Q: What surface does this minibinder cover?

A: It lies across a largely helical face of a Sel1 repeat family protein from Pseudomonadota, where aromatic and aliphatic side chains mix with arginines. All structures and outcomes here are computed, not measured, with each mutation's effect inferred from a predicted interface.

Q: Here is the target: MKNYAKNLVIAAALTGAACPVLADYQQGLTAYRGGDYATAMRQFSADAAKGSAPAQNDLGVMYEKGQGVPVNYEQAFNWYKKAADQGFAPAQTSLGYLYSEGLGVGRDYAQAMVWNRKAADQNFAQAMNNIGALYENGQGVPIDLTLAADWYRKAADLNSASAQTNLGFLYARGRGVAKDDAMAVSLYRKAAAQDFPLALNNLGFMTAEGRGTRQDFAAAAELYRKAAALKSGRAQMNLAKLYEEGKGVAQSNARALSILEESAKDGYKPAMRRLSQVYAKGELGQKVDLEKSRQWELKGL

And here is the starting binder, our first incumbent, or best design so far: MTEKERILEELELVLEKFGKFLEEFDPREIKRFERRFADDDDDDDDFDDDFFNNDEDFEDFKFMVKLIKRLLREL

A model of the two together, with the target as the first chain:
Amino acid sequence: MKNYAKNLVIAAALTGAACPVLADYQQGLTAYRGGDYATAMRQFSADAAKGSAPAQNDLGVMYEKGQGVPVNYEQAFNWYKKAADQGFAPAQTSLGYLYSEGLGVGRDYAQAMVWNRKAADQNFAQAMNNIGALYENGQGVPIDLTLAADWYRKAADLNSASAQTNLGFLYARGRGVAKDDAMAVSLYRKAAAQDFPLALNNLGFMTAEGRGTRQDFAAAAELYRKAAALKSGRAQMNLAKLYEEGKGVAQSNARALSILEESAKDGYKPAMRRLSQVYAKGELGQKVDLEKSRQWELKGL
Amino acid sequence: MTEKERILEELELVLEKFGKFLEEFDPREIKRFERRFADDDDDDDDFDDDFFNNDEDFEDFKFMVKLIKRLLREL
């Protein structure tokens, strides 16, 4: 009798048929991924009421992002708290984020540290990265770049792209660690292989400068283009500069200007500030136009 | 409208935006921005140091302070 239920679960897995318990949560996930938030909310609510920490966490996410319901950070906090109290590391990390940002709860970096440490004790890489950021920025603790690097390294060893990028930056600047461009490039490559936009941009910069790797402007342009396709405004700016200078790409003021305009249209303020300079100084083949320069400058605020 | 009146309108707008920007930070963070600005008051046309983009808050601070200083000079 007891092996009958086990055999049903095994047969369902082999045939793709869902176990009744797995089917309820999987129906919620499938609806969520398909944008049917009303169905997702009903399924996650049923499972959350039964004490499912993953379902409680998913309700928290829906309230945080306004998916199927208006944004409600207090409700997000309450659902994350229920899952976090059960030891669910993703919810503990989300709770730490709400405390860091003051969303649905008064901002409290000490509480952010407490909850991130609970998740980090379970080897949750995102929580380790968040702890590194608290030390790097001096949030609730004095700035300690050596500790920041140590926490980023733990998360990076668990393949956190954000931690690999953050640690790579510390190595590239010699902050909390001895400066090491080869180490920075190695870490950026691991994060870039995961399509992490900031790592693609930073690897592009190191490649363009020949820091920690052979200088290669064409390879840098490709890295910037990948990051730009992933909505990196910094990568758009860096790619525009390569076109302006004809490095690794055929020189083109028109292409550089078009890229800057696209970045500004997407709301990237540094591109608006660059366009202001373009018209103030008559760059990229443009005539000086101080009124247009002023308009871009105000948009870039 | 005169050029002086235009400059005053722009200054009022920038000061409003700067005030709202500063409200996002505690006094220690603002003091760190001020210290960094005093140490890094180079020619503002050098964009090479911005390629990593790891401190957009300081870059926003720097931009607004430089703009305020320029507008005050033009009065």
């Amino acid at each position: 009798m007891k092996n009958y239920a086990k055999n049903l679960v095994i047969a369902a897995a082999l045939t793709g048929a869902a176990c009744p318990v797995l089917a309820d949560y999987q129906q919620g996930l499938t609806a969520y991924r398909g944008g049917d938030y009303a169905t997702a909310m009903r399924q996650f609510s049923a499972d959350a009421a039964k004490g499912s920490a993953p379902a409680q966490n998913d309700l928290g996410v829906m309230y945080e992002k306004g998916q199927g319901v208006p944004v409600n950070y207090e409700q997000a906090f309450n659902w994350y708290k229920k899952a976090a109290d059960q030891g669910f590391a993703p919810a503990q990390t989300s709770l730490g984020y709400l405390y860091s940002e003051g969303l649905g709860v008064g901002r409290d970096y000490a509480q952010a540290m407490v909850w991130n440490r609970k998740a980090a004790d379970q080897n949750f890489a995102q929580a380790m990265n968040n702890i590194g950021a608290l030390y790097e920025n001096g949030q609730g603790v004095p700035i300690d770049l050596t500790l920041a690097a140590d926490w980023y390294r733990k998360a990076a060893d668990l393949n956190s792209a954000s931690a690999q990028t953050n640690l790579g930056f510390l190595y590239a600047r010699g902050r909390g660690v001895a400066k090491d461009d080869a180490m920075a490039v190695s870490l950026y490559r691991k994060a870039a292989a995961q399509d992490f936009p900031l790592a693609l941009n930073n690897l592009g910069f190191m490649t363009a400068e020949g820091r920690g790797t052979r200088q290669d402007f064409a390879a840098a342009a490709e890295l910037y283009r990948k990051a730009a396709a992933l909505k990196s405004g910094r990568a758009q700016m860096n790619l525009a500069k390569l076109y302006e200078e004809g490095k690794g790409v055929a020189q083109s003021n028109a292409r550089a200007l078009s890229i800057l305009e696209e970045s500004a249209k997407d709301g990237y303020k540094p591109a608006m500030r660059r366009l202001s300079q373009v018209y103030a100084k008559g760059e990229l083949g443009q005539k000086v136009d101080l009124e247009k320069s002023r308009q871009w400058e105000l948009k870039g605020l | 409208m005169t050029e002086k009146e235009r400059i005053l309108e722009e200054l009022e707008l920038v000061l409003e935006k700067f005030g709202k920007f500063l409200e996002e930070f505690d006094p220690r963070e603002i003091k760190r921005f001020e210290r960094r600005f005093a140490d890094d008051d180079d020619d503002d046309d050098d964009f090479d140091d911005d390629f990593f983009n790891n401190d957009e808050d300081f870059e926003d601070f720097k931009f607004m302070v430089k703009l305020i200083k320029r507008l005050l000079r033009e009065l």

The binder has 75 residues, so higher numbers belong to the target. What happens with F to L at position 47 and F to W at 52 in its long loop, plus D to L at 60 and F to M at 63 in helix 3?

A: A large predicted loss, so the start stays. Originally, binder F52 nestles among target F169, Y188, F205 and M206, D60 pairs with R273, and F63 lies against R273, E297 and L301, while F47 has no stable partner. The variant cannot be placed reliably. Tryptophan may be too bulky, and leucine cannot keep the salt bridge, but neither effect is isolated.

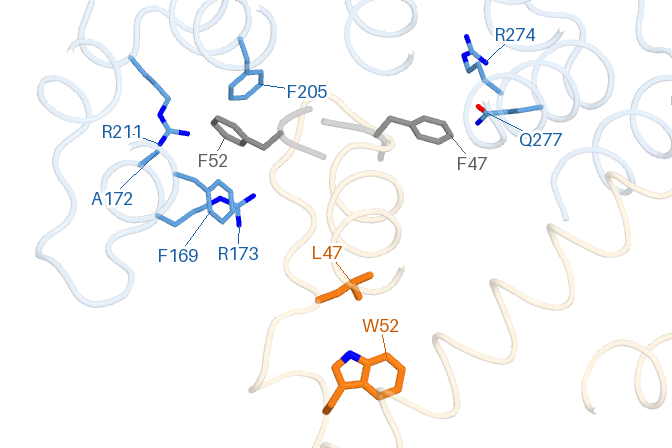
F to W at 52 and F to L at 47 are overlaid on the earlier pose near target F169, F205 and R274, with old side chains gray, new ones orange and target residues blue. Throughout, dashed lines are the polar contacts of just the one model drawn; the discussion ignores those that don't recur across predictions.

Q: What about F to Y at position 47 and F to P at 51, both in that loop?

A: Predicted binding is improved, and this becomes the incumbent. Y47 now rests on target P270 and R273. P51 keeps phenylalanine's contact with F205 and backbone hydrogen bond to N201, adding one to N238. Nearby, binder D46 pairs with K281 and D49 with R234. Proline may stiffen the loop usefully, though either mutation could be responsible.

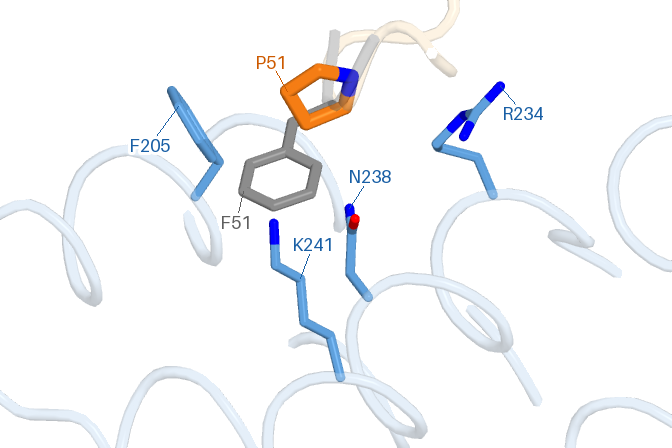
F to P at 51 is shown with target F205, R234, N238 and K241.

Q: And R to K at position 28 in helix 2, P to H at 51 and N to F at 53 in the loop, and M to F at 64 in helix 3?

A: The modelled interaction gets weaker, and the incumbent stands. H51 loses proline's contacts, and binder E10 loses its salt bridge to R294. Position 53 moves from R234 to F169, F64 meets L301 more fully, and 28 stays unengaged. The new packing apparently cannot offset the losses.

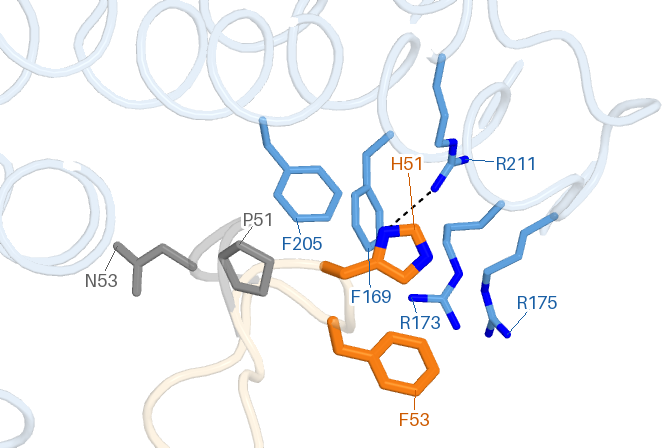
P to H at 51 and N to F at 53 appear near target F169 and F205, with the old binder overlaid on the new pose.

Q: How about E to D at position 24 in helix 1, with D to N at 60?

A: That pair is expected to hurt and is dropped. Position 24 keeps its backbone hydrogen bond to target R107, but the salt bridge from 60 to R273 becomes an ordinary hydrogen bond, suggesting that the negative charge matters.

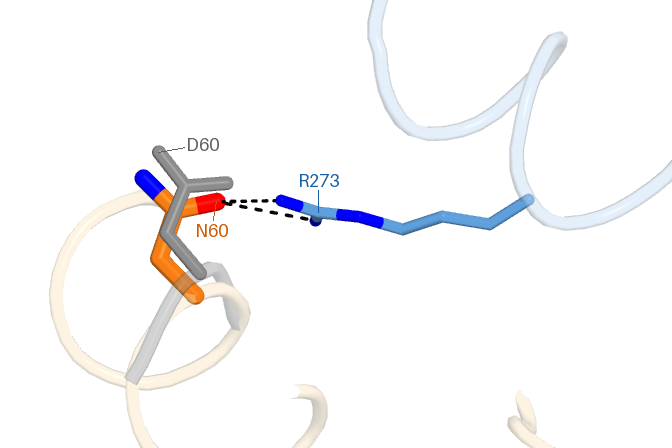
D to N at 60 is shown beside target R273.

Q: What does E to D at position 10, in helix 1, do alone?

A: It brings a predicted gain and is kept. Both acids pair with target R294, but aspartate also touches L298 and no longer sits close to the negative E297. The shorter side chain probably eases repulsion while preserving attraction.

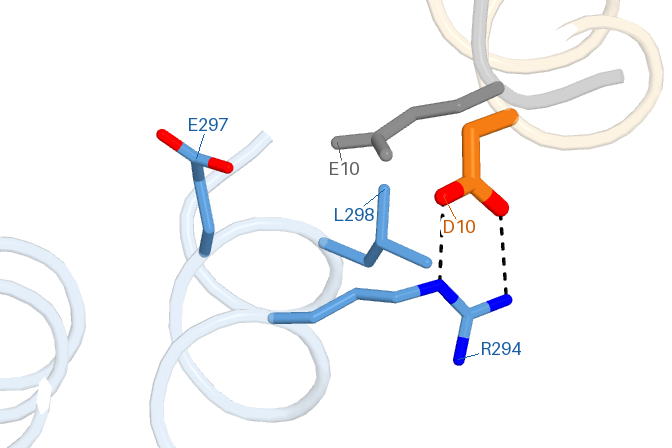
E to D at 10 appears with target R294, E297 and L298.

Q: Next, E to A at position 12 and K to E at 17 in helix 1, with D to T at 26 and D to P at 49 in loops?

A: The modelled interaction gets stronger, and all four carry forward. A12 remains unengaged, E17 leans on target L301 as lysine does, and T26 newly grazes Y109. P49 trades the R234 salt bridge for light contact with R234 and M237. Elsewhere, binder E29 reaches Q139, R32 meets I143, and P51 recovers its N238 hydrogen bond, lost in the previous step. Loop shape may contribute, but the contacts single out no cause.

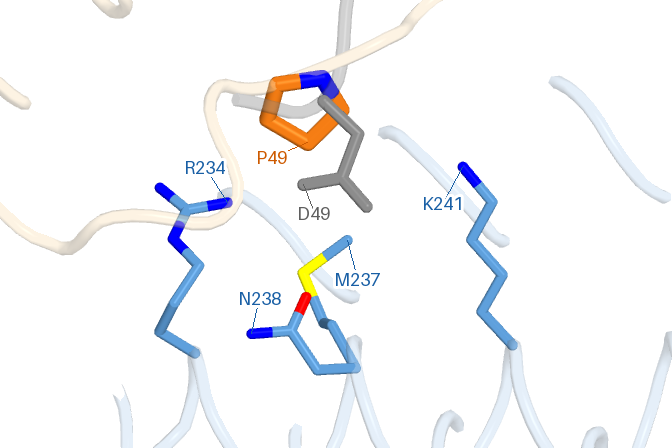
D to P at 49 is shown near target R234 and M237.

Q: What about E to K at position 3, in helix 1, and F to Y at 63?

A: Predicted binding is essentially unchanged, so the incumbent stays. Position 3 has no lasting contact either way. Y63 keeps the ring against target R273 and L301 and hydrogen-bonds to the E297 backbone, while binder E56 loses its packing with Y268.

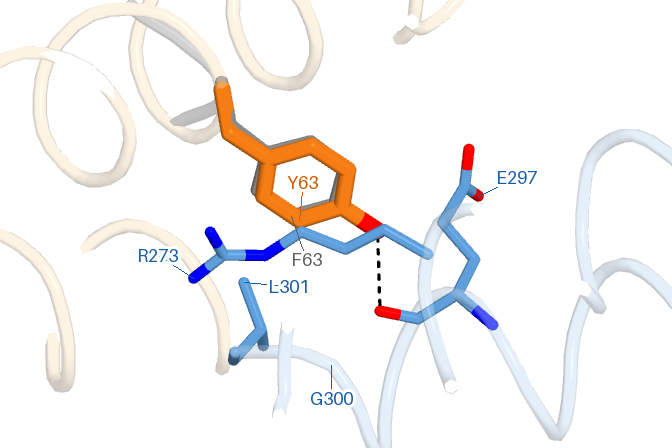
F to Y at 63 appears among target R273, E297 and L301.

Q: And D to N at position 10, T to I at 26, F to H at 52 and, in helix 3, E to K at 56?

A: Predicted binding is sharply reduced, and the set is discarded. No dependable pose emerges, so only the old contacts offer clues. The mutations remove the acids facing target R294 and R234, put a positive charge at 56, and make 52 more polar in a largely hydrophobic site. T26 has only its glancing Y109 contact to lose.

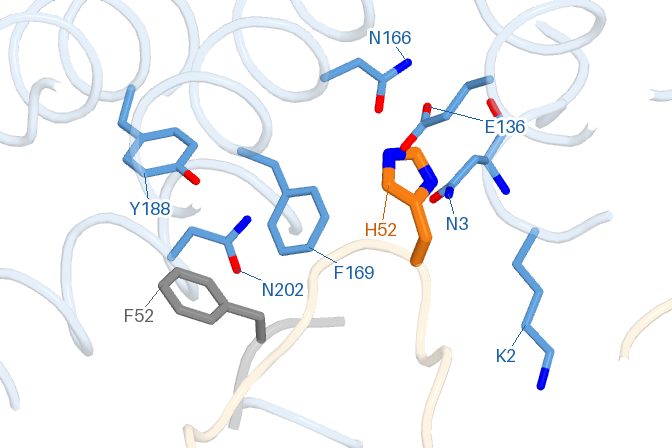
F to H at 52 is overlaid on the earlier pose near target F169, Y188 and N202.

Q: What of V to A at position 14, in helix 1?

A: The prediction hardly moves, and valine stays. Alanine still reaches target L301, so the extra bulk seems dispensable.

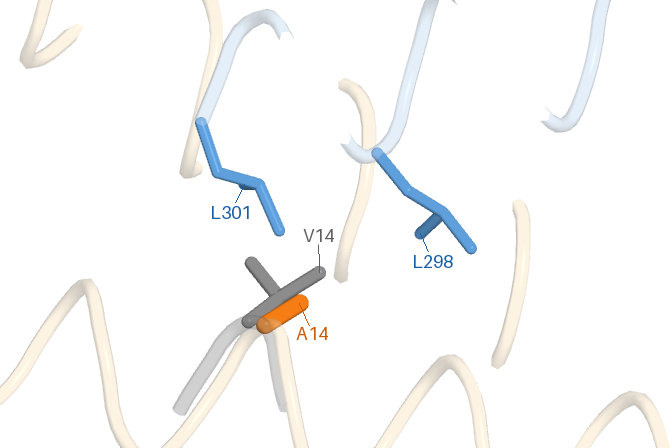
V to A at 14 is shown with target L298 and L301.

Q: And R to K at position 70, in helix 3?

A: The modelled interaction holds level, and arginine remains. Either cation forms the salt bridge with target E297, suggesting that charge matters more than shape.

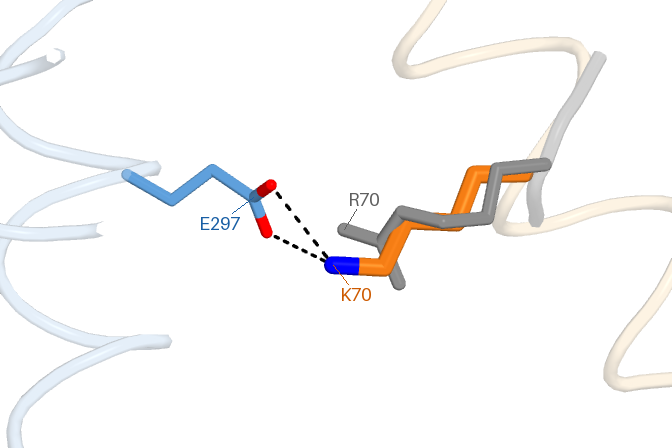
R to K at 70 appears beside target E297.

Q: How do E to Q at position 29 and R to E at 32 in helix 2 fare, alongside N to G at 53?

A: Together they are expected to help, giving a new incumbent. Position 29 exchanges hydrogen bonds with target Y109 and Q139 for one to the N137 backbone, while 32 stays against I143 despite its charge reversal. G53 gives up contact with R234 and bonds through its backbone to N202. Binder N54 also gains a hydrogen bond to N166, and R28 settles on P142. Glycine's flexibility may let the loop fit closer, though this step doesn't isolate it.

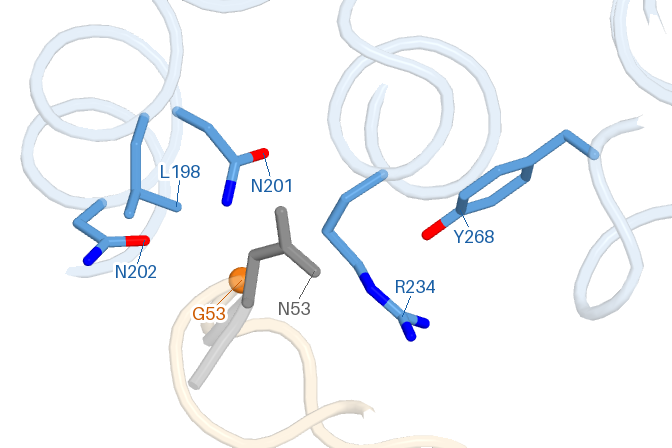
N to G at 53 is shown near target N201, N202 and R234.

Q: What about R to Q at position 6 in helix 1, V to A at 14 and R to A at 28?

A: There is no clear predicted gain or loss, so none is kept. Q6 touches target R294 without arginine's like charge, and A14 still meets L301. A28 loses P142 and only brushes G138 and I143. Small effects may cancel.

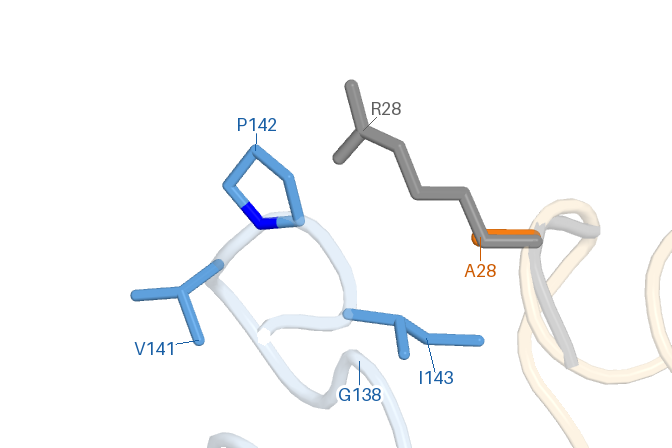
R to A at 28 appears with target G138, P142 and I143.

Q: And D to E at position 10 and E to K at 23 in helix 1, with R to N at 28 and R to M at 36 in helix 2?

A: The predicted loss is large, leaving the incumbent in place. E10 keeps the R294 salt bridge but again approaches target E297. K23 loses a faint contact with R107, N28 leaves P142, and M36 removes a like charge near R175. Binder E17, E32 and N54 lose contacts too, although D48 and D55 gain salt bridges. Renewed repulsion at 10 plausibly contributes, but the contacts don't fully explain the size of the drop.

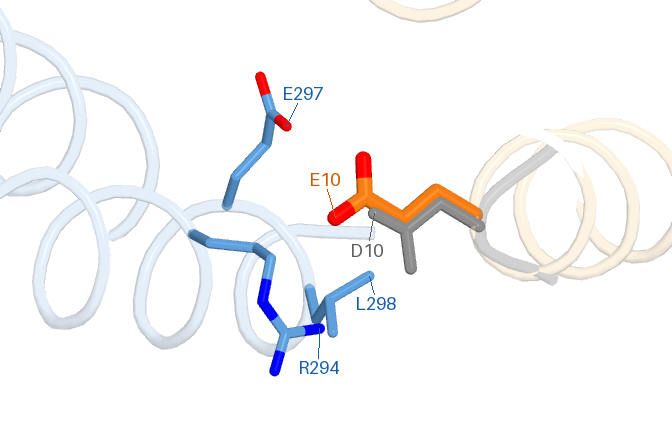
D to E at 10 is shown with target R294, E297 and L298.

Q: What comes of D to N at position 10, R to E at 28 and F to Q at 52?

A: The modelled interaction gets much weaker, so these are dropped. The binder shifts, and Q52 leaves the aromatic site to hydrogen-bond with target Y152 and N166. N10 loses the R294 salt bridge, and E28 loses P142. The new polar bonds seem a poor substitute for what is lost.

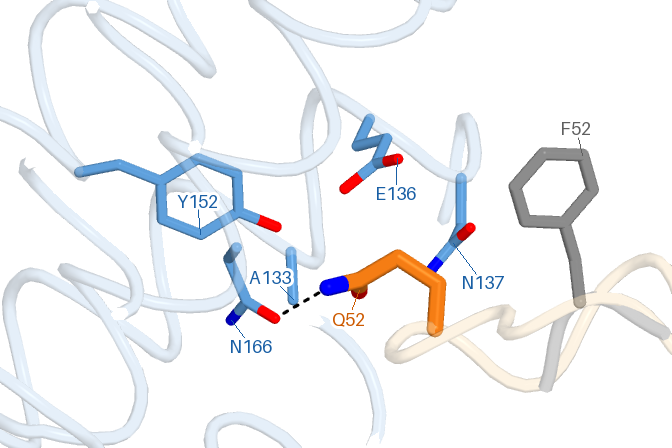
F to Q at 52 appears near target Y152 and N166, with the old binder overlaid on the new pose.

Q: Which design is best overall?

A: The one carrying D10, A12, E17, T26, Q29, E32, Y47, P49, P51 and G53, a large predicted gain over the start: MTEKERILEDLALVLEEFGKFLEEFTPRQIKEFERRFADDDDDDDDYDPDPFGNDEDFEDFKFMVKLIKRLLREL

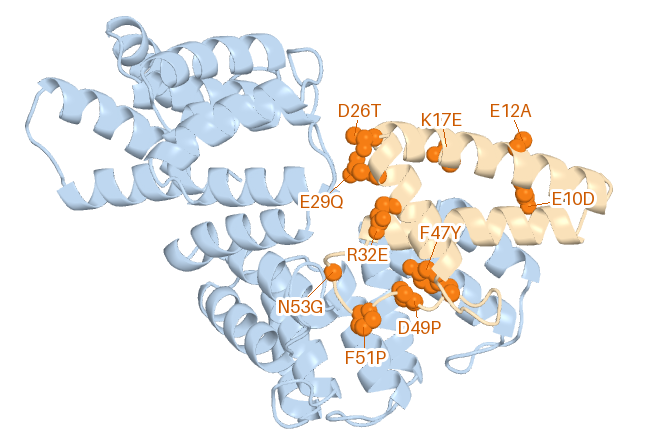
The final complex has the target pale blue, the binder pale orange and side chains differing from the start as orange spheres.

Q: So what does this target want from a binder?

A: The predictions favor a loop that seats F52 among target F169, Y188, F205 and M206, flanked by backbone hydrogen bonds from P51 and G53, with Y47 against P270 and R273. They favor acids facing the target's arginines: binder D60 at R273, E56 at R234 and, best supported, a short aspartate at 10 for R294. Either phenylalanine or tyrosine serves at 63, arginine or lysine at 70, and valine or alanine at 14.

They argue against lengthening D10, neutralizing D10 or D60, and replacing P51 or F52. Every F52 replacement accompanies a large predicted loss, but among these warnings only the length at position 10 is tested alone.